A methionine sat among the helices of our site, offering a flexible, oily side chain on a surface otherwise rich in charged and polar groups. It belonged to a response regulator transcription factor from the Bacteroidota/Chlorobiota group, and the binder facing it was a nanobody.

The target's sequence: MKILLAEDDALTTQSLTYFLKAKNYEILHAKDGEAALRFLKTDVFDLIITDLNMPKIGGMELIHIIRNDLGLETPVIVLTASGIEQTELDAFAMGASEFISKPFSPSVLNTRIQRLVPIS

The starting nanobody: QVQLVESGGGVVQAGGSLRLSCAASGSSISNNAMAWYRQAPGNVRRLVAAISAKGRVKNYEDSVRGRFTISRDNAENTVSLQMNSLKPEDTAIYYCNVYLFSYKTYTISTSWGQGTQVTVSS

Folding the sequences together gives this model.
Amino acid sequence: MKILLAEDDALTTQSLTYFLKAKNYEILHAKDGEAALRFLKTDVFDLIITDLNMPKIGGMELIHIIRNDLGLETPVIVLTASGIEQTELDAFAMGASEFISKPFSPSVLNTRIQRLVPIS
Amino acid sequence: QVQLVESGGGVVQAGGSLRLSCAASGSSISNNAMAWYRQAPGNVRRLVAAISAKGRVKNYEDSVRGRFTISRDNAENTVSLQMNSLKPEDTAIYYCNVYLFSYKTYTISTSWGQGTQVTVSS
Repeated sequence: MKILLAEDDALTTQSLTYFLKAKNYEILHAKDGEAALRFLKTDVFDLIITDLNMPKIGGMELIHIIRNDLGLETPVIVLTASGIEQTELDAFAMGASEFISKPFSPSVLNTRIQRLVPIS
Repeated sequence: QVQLVESGGGVVQAGGSLRLSCAASGSSISNNAMAWYRQAPGNVRRLVAAISAKGRVKNYEDSVRGRFTISRDNAENTVSLQMNSLKPEDTAIYYCNVYLFSYKTYTISTSWGQGTQVTVSS
């Protein structure tokens, strides 16, 4: 499984990368939405994990590009601050697949990944 | 400036069907995600269904999944909501929404229609 991780916070990136590598997933990290877009134009991913608040191109705008410009159906998990319901509804309307609270729970993240990308 | 006009609302008995339509004018919606929201009396406006610009990704609120179908016709600049197996709790004002994207600023804004009333009697 190849995952694009779009996240500008180093501690969150470190935690997610550690967990995902322990599951033997391949991770490509983008420090902002512009880098994420460059990777999306050159590589194929099974899953995209994105924060909403990123420099240059934000996560909401990245979801728009994924769904509407690139026409990709790749599952998108949004990393979100707890309790921002309207932001989650807007991301869901734009085409997000699932949400994970920050700080993340490893068991919740794993469950969401397996539901979105059911591999043997 | 895009303008959205909903139509197709009305009164229907439980178990019945309605098809809502949203016509856009002023600009094309072919590159924009579209959504239907609804607002029941005394409640906040809630997402019902959304569709990507290409029509390939559709998201539904859990209570309507399997009963409602969102679709779009980019040539006619419209989005529709087929509502089957209607229940009294589906009674609400239904609003069409467009997510407008600016390539200049990489920002999203929204525009709303005026709404159409759906009333489901038991």

All the structures and effects you will hear about came from computation, and none from experiment. Residues were numbered sequentially along each chain, with no antibody scheme.

That methionine was the target's M94. The nanobody's CDR3 covered it and the neighbouring helix around E61 and I65, CDR2 ran past the target's N68 and E73, and framework L47 rested on the target's F92 and A93. Each candidate was made from, and compared with, the best design so far, which I'll call the parent.

We began in CDR2 with V57S and N59W. The valine had packed against the target's R67 and E73, while the asparagine lay on F92 and hydrogen-bonded to the backbone of F92 and A96. The pair was predicted to destabilize the complex severely, and no reliable pose emerged. Serine offers less packing surface and tryptophan cannot copy an amide's bonding, so either could have been responsible.

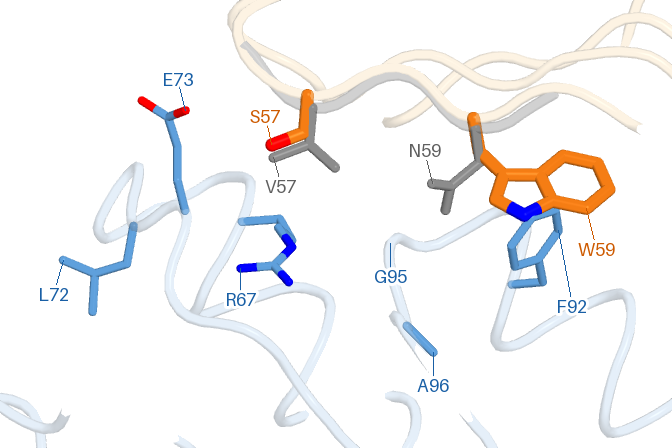
V57S and N59W laid onto the parent's pose near the target's R67, E73, F92 and A96, with old side chains gray, new ones orange and target residues blue. The close-ups each come from a single predicted structure, whose polar contacts are dashed; the text counts only contacts that most of the models share.

Next came F101S in CDR3, where the phenylalanine had rested on the target's E61, H64 and I65. This was a far poorer predicted binder. Its placement was uncertain, but a small polar serine probably left that stretch of helix uncovered.

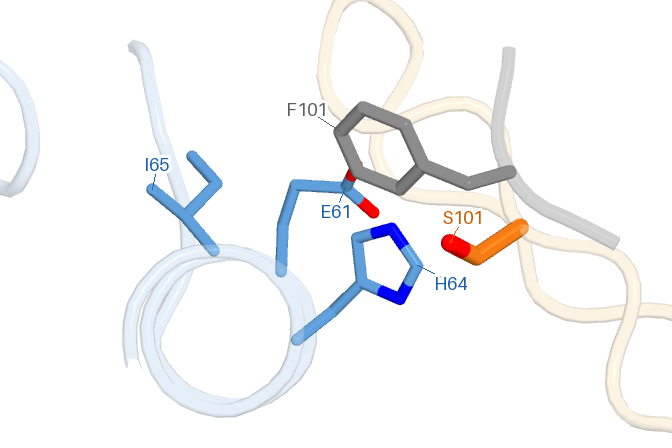
F101S beside the target's E61, H64 and I65.

V57Q was then paired with Y106N. The valine had met the target's R67 and E73, and the CDR3 tyrosine had lain across I57 and I65. Together they were predicted to impair binding, again without a trustworthy pose. Both traded nonpolar surface for an amide, a plausible cost that I can't apportion between them.

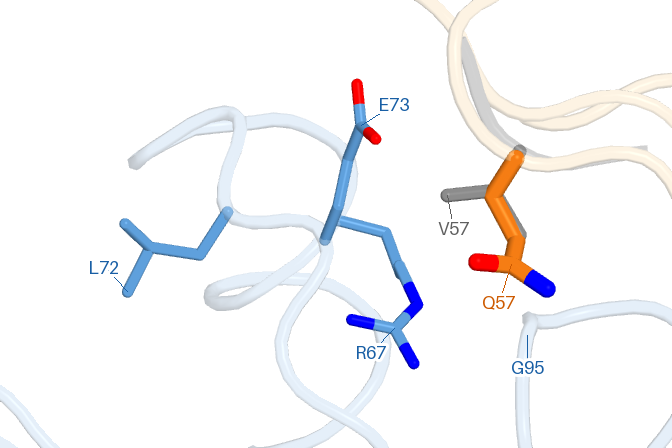
V57Q with the target's R67, L72, E73 and G95.

Staying in CDR3, we had Y106F with I108N. The tyrosine had covered the target's I57 and I65, and the isoleucine had nestled against M60, E61 and M94. Predicted binding was greatly impaired, and the nanobody could not be placed with confidence. An amide seemed a poor partner for methionines, though the missing tyrosine hydroxyl may also have mattered.

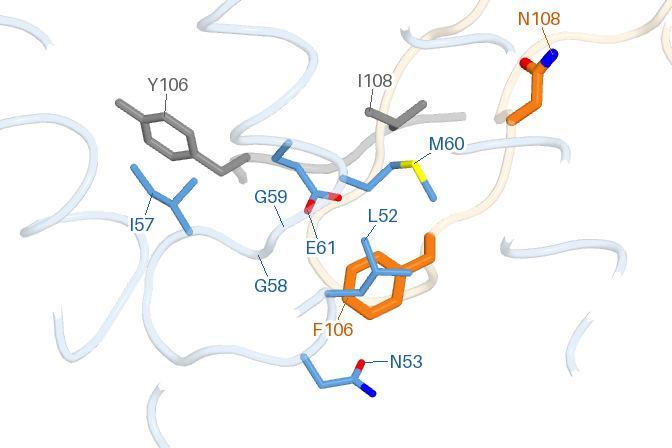
Y106F and I108N laid onto the parent's pose near the target's I57, M60 and E61.

A53F changed a CDR2 alanine that sat against the target's N68 and hydrogen-bonded to it through the backbone. The substitution was predicted to destabilize the complex badly. With no dependable pose, I can only infer that a ring was too bulky where the main chain approached so closely.

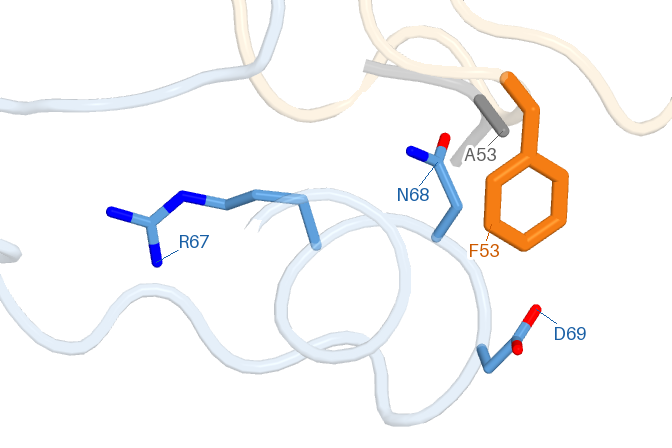
A53F near the target's R67, N68 and D69.

Then we had K54R and V57A, both in CDR2. The lysine had leaned on the target's G71, and the valine on R67 and E73. The result was a much poorer predicted binder, with no settled pose. Arginine kept the charge, which made the shortened valine a tempting suspect, but neither change was tested alone.

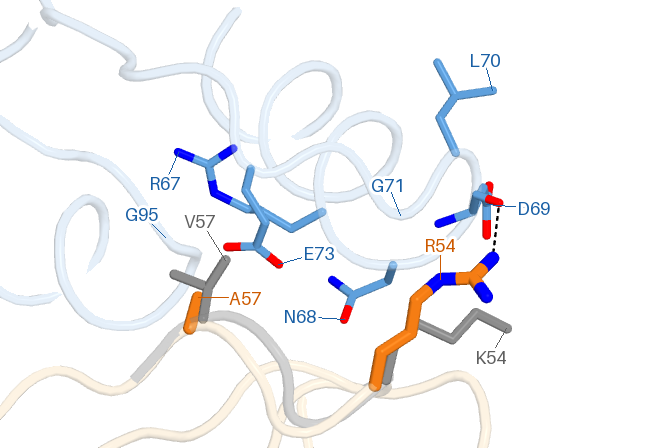
K54R and V57A around the target's R67, G71 and E73.

A53I and Y106R replaced the alanine beside the target's N68 and the tyrosine over I57 and I65. This combination was predicted to impair binding heavily, and its pose was unresolved. Isoleucine may have crowded N68, while arginine may have brought an unwelcome charge to a hydrophobic patch.

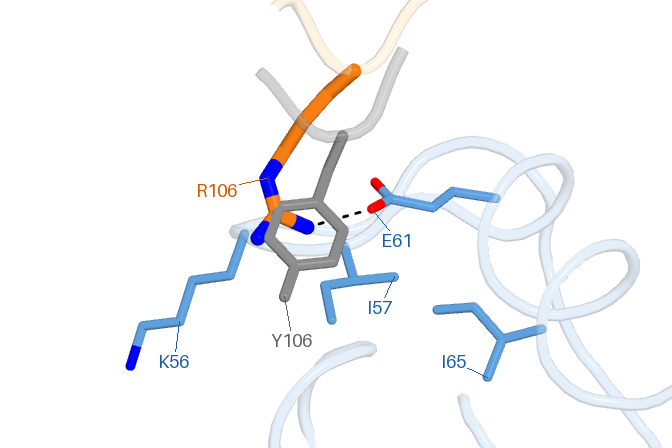
Y106R with the target's K56, I57, E61 and I65.

Y106G, on its own, removed the side chain that had covered the target's I57 and I65. It gave a poorer predicted binder. The glycine only grazed the target's E61, and its neighbours' contacts shifted. Binder Y103 gained packing and a hydrogen bond with H64 but stopped packing on D69, while binder F101 lost I65 and binder I108 lost E61. The tyrosine apparently helped to seat the whole loop.

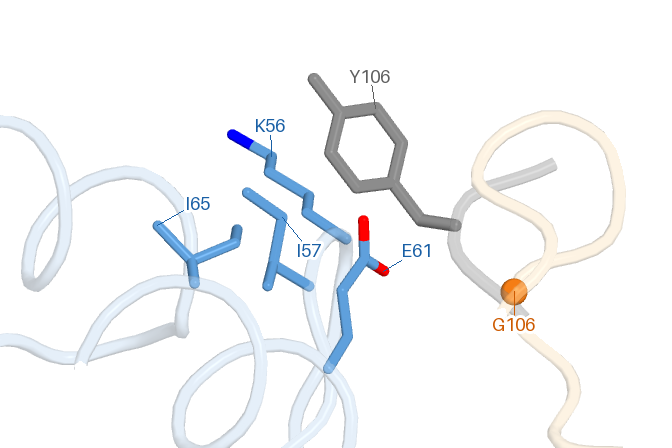
Y106G near the target's K56, I57, E61 and I65.

Back in CDR2, R56L replaced an arginine that had packed on the target's E73 and hydrogen-bonded to the backbone of G71. Predicted binding was essentially unchanged, and the parent stayed. Leucine kept the packing on E73 without the hydrogen bond, which suggested that neither that bond nor the positive charge was essential.

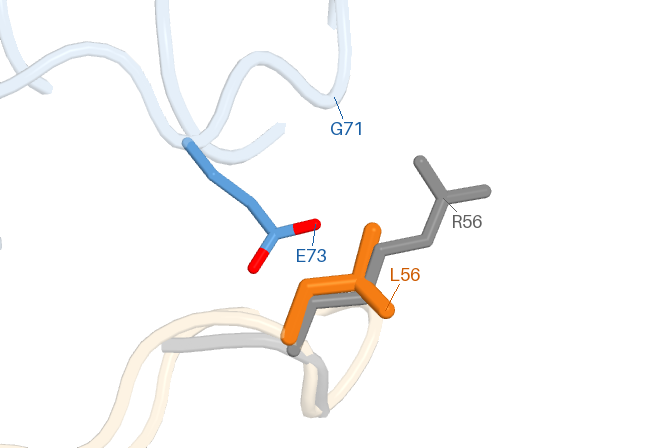
R56L beside the target's G71 and E73.

F101Y and I108L were conservative CDR3 substitutions. The phenylalanine had touched the target's E61, H64 and I65, and the isoleucine M60, E61 and M94. The pair was predicted to destabilize the complex. The new tyrosine kept the old ring's partners, but the leucine held the methionines without reaching E61, and binder Y106 slipped off I65. The loop's fit seemed sensitive to shape, whichever change disturbed it.

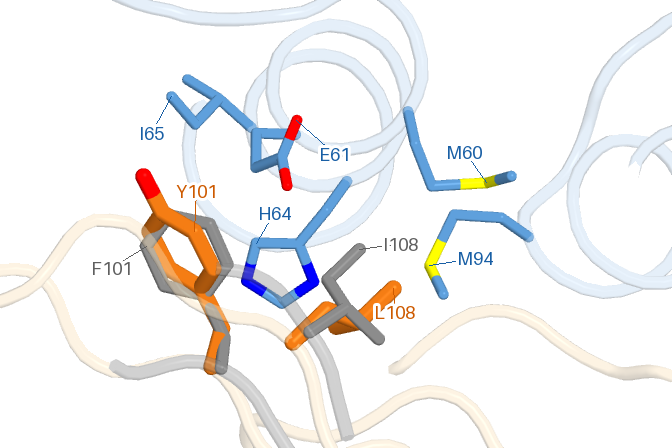
F101Y and I108L against the target's M60, E61, H64, I65 and M94.

I108N then appeared by itself, replacing the isoleucine that met the target's M60, E61 and M94. It was predicted to impair binding. The asparagine made only glancing contact with those residues and H64, so hydrophobic packing was probably what it lacked. The loss was milder than with Y106F alongside, hinting that the tyrosine's hydroxyl had contributed something.

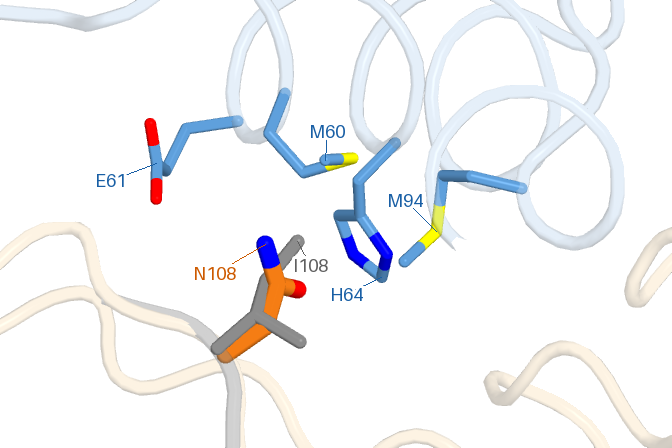
I108N among the target's M60, E61, H64 and M94.

A53V with Y106F again altered the alanine at the target's N68 and the tyrosine on I57 and I65. Here was a far poorer predicted binder, with no credible pose. Every enlargement of the alanine had gone with a large loss, consistent with crowding, although Y106F could have shared the blame.

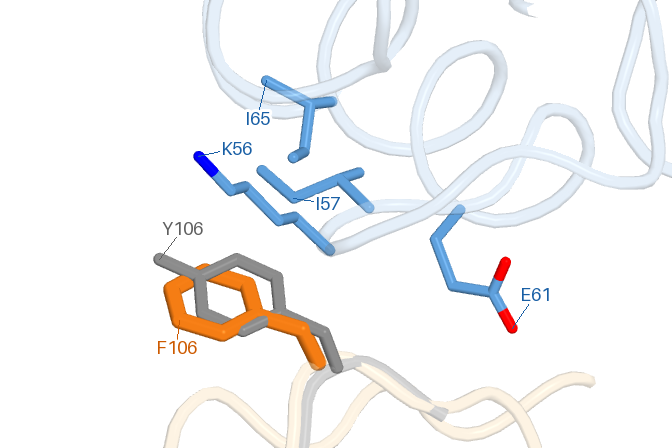
Y106F near the target's K56, I57, E61 and I65.

F101L returned to the phenylalanine lying on the target's E61, H64 and I65. This substitution was predicted to improve binding, and the candidate became the parent. Leucine touched the same residues, so the contacts alone didn't explain the gain. Given the serine result, I'd infer that the spot needed hydrophobic bulk, and that a branched chain fitted more comfortably than a ring.

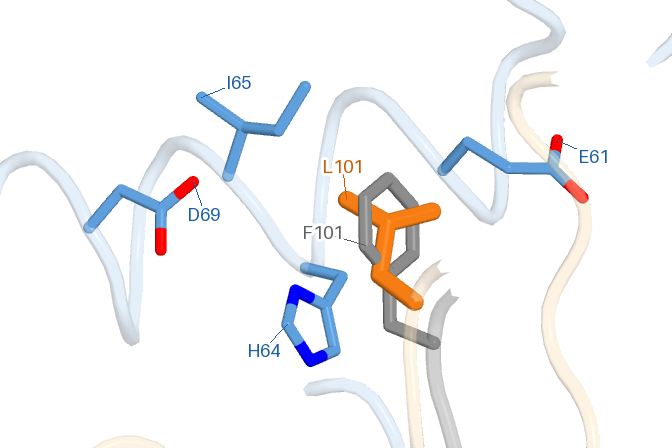
F101L with the target's E61, H64, I65 and D69.

On that parent came A33T in CDR1 and R56T in CDR2. The alanine had scarcely reached the target's N68. The arginine had packed on E73, forming a salt bridge with it in this model, and hydrogen-bonded to G71's backbone. The pair was predicted to stabilize the complex greatly, and both were carried forward.

Binder T33 now hydrogen-bonded to the target's N68 and packed on M94, while binder T56 kept only the packing on E73. Threonine's hydroxyl and methyl seemed well matched to an amide and a methionine. That made A33T the likelier contributor, but no candidate isolated it.

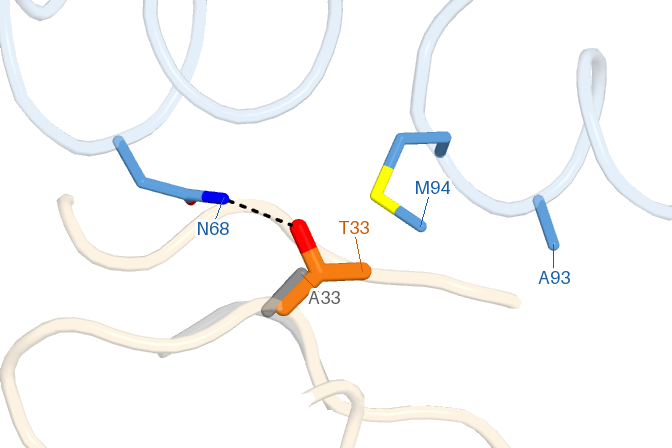
A33T beside the target's N68, A93 and M94.

A50T and Y99L were tried on this new parent. The CDR2 alanine had touched the target's A93, and the CDR3 tyrosine had covered A93 and M94. They were predicted to impair binding sharply, leaving the pose in doubt. Threonine may have crowded A93, or leucine may have covered too little of the helix.

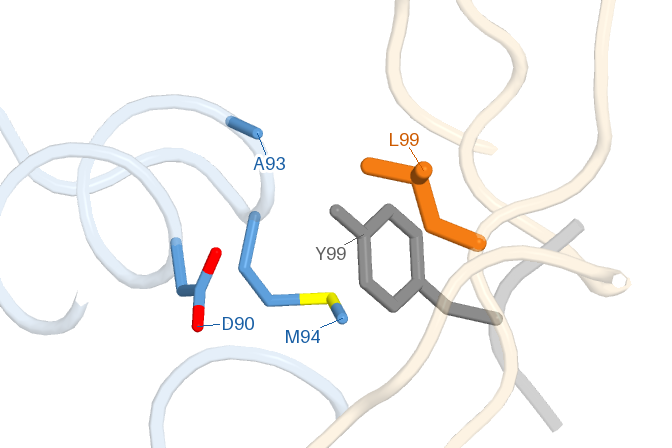
Y99L near the target's D90, A93 and M94.

The best design overall therefore carried A33T, R56T and F101L. It was a far better predicted binder than the start, with a confidently modelled interface.

Its sequence: QVQLVESGGGVVQAGGSLRLSCAASGSSISNNTMAWYRQAPGNVRRLVAAISAKGTVKNYEDSVRGRFTISRDNAENTVSLQMNSLKPEDTAIYYCNVYLLSYKTYTISTSWGQGTQVTVSS

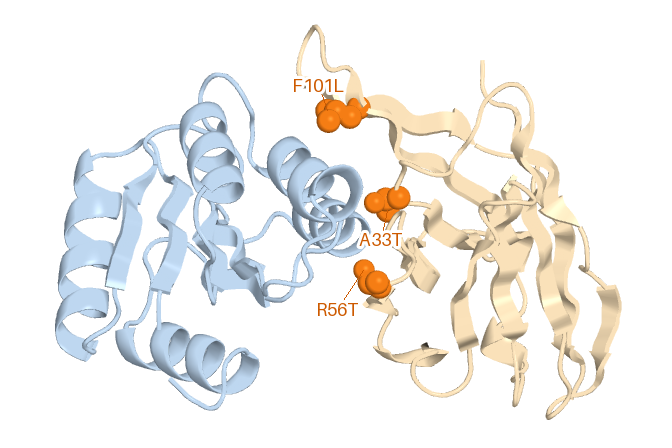
The final complex, with the target pale blue, the binder pale orange and the side chains changed from the start as orange spheres.

So what did this target want? The predictions favored a closely fitted hydrophobic CDR3, with leucine at binder position 101 against the target's E61, H64 and I65, tyrosine at 106 over I57 and I65, and isoleucine at 108 on M60 and M94. Around the target's N68, they favored a small alanine at binder position 53, and the best design added a threonine at 33 that bridged N68 and M94.

Binder position 56 tolerated uncharged side chains that still packed on the target's E73. Binder A50, K54, V57, N59 and Y99 looked worth keeping, though they were only ever changed in pairs, and L47 and Y103 made their contacts untested. What the predictions argued against was bulk at binder position 53, small polar side chains at 101 or 108, and stripping the ring from 106.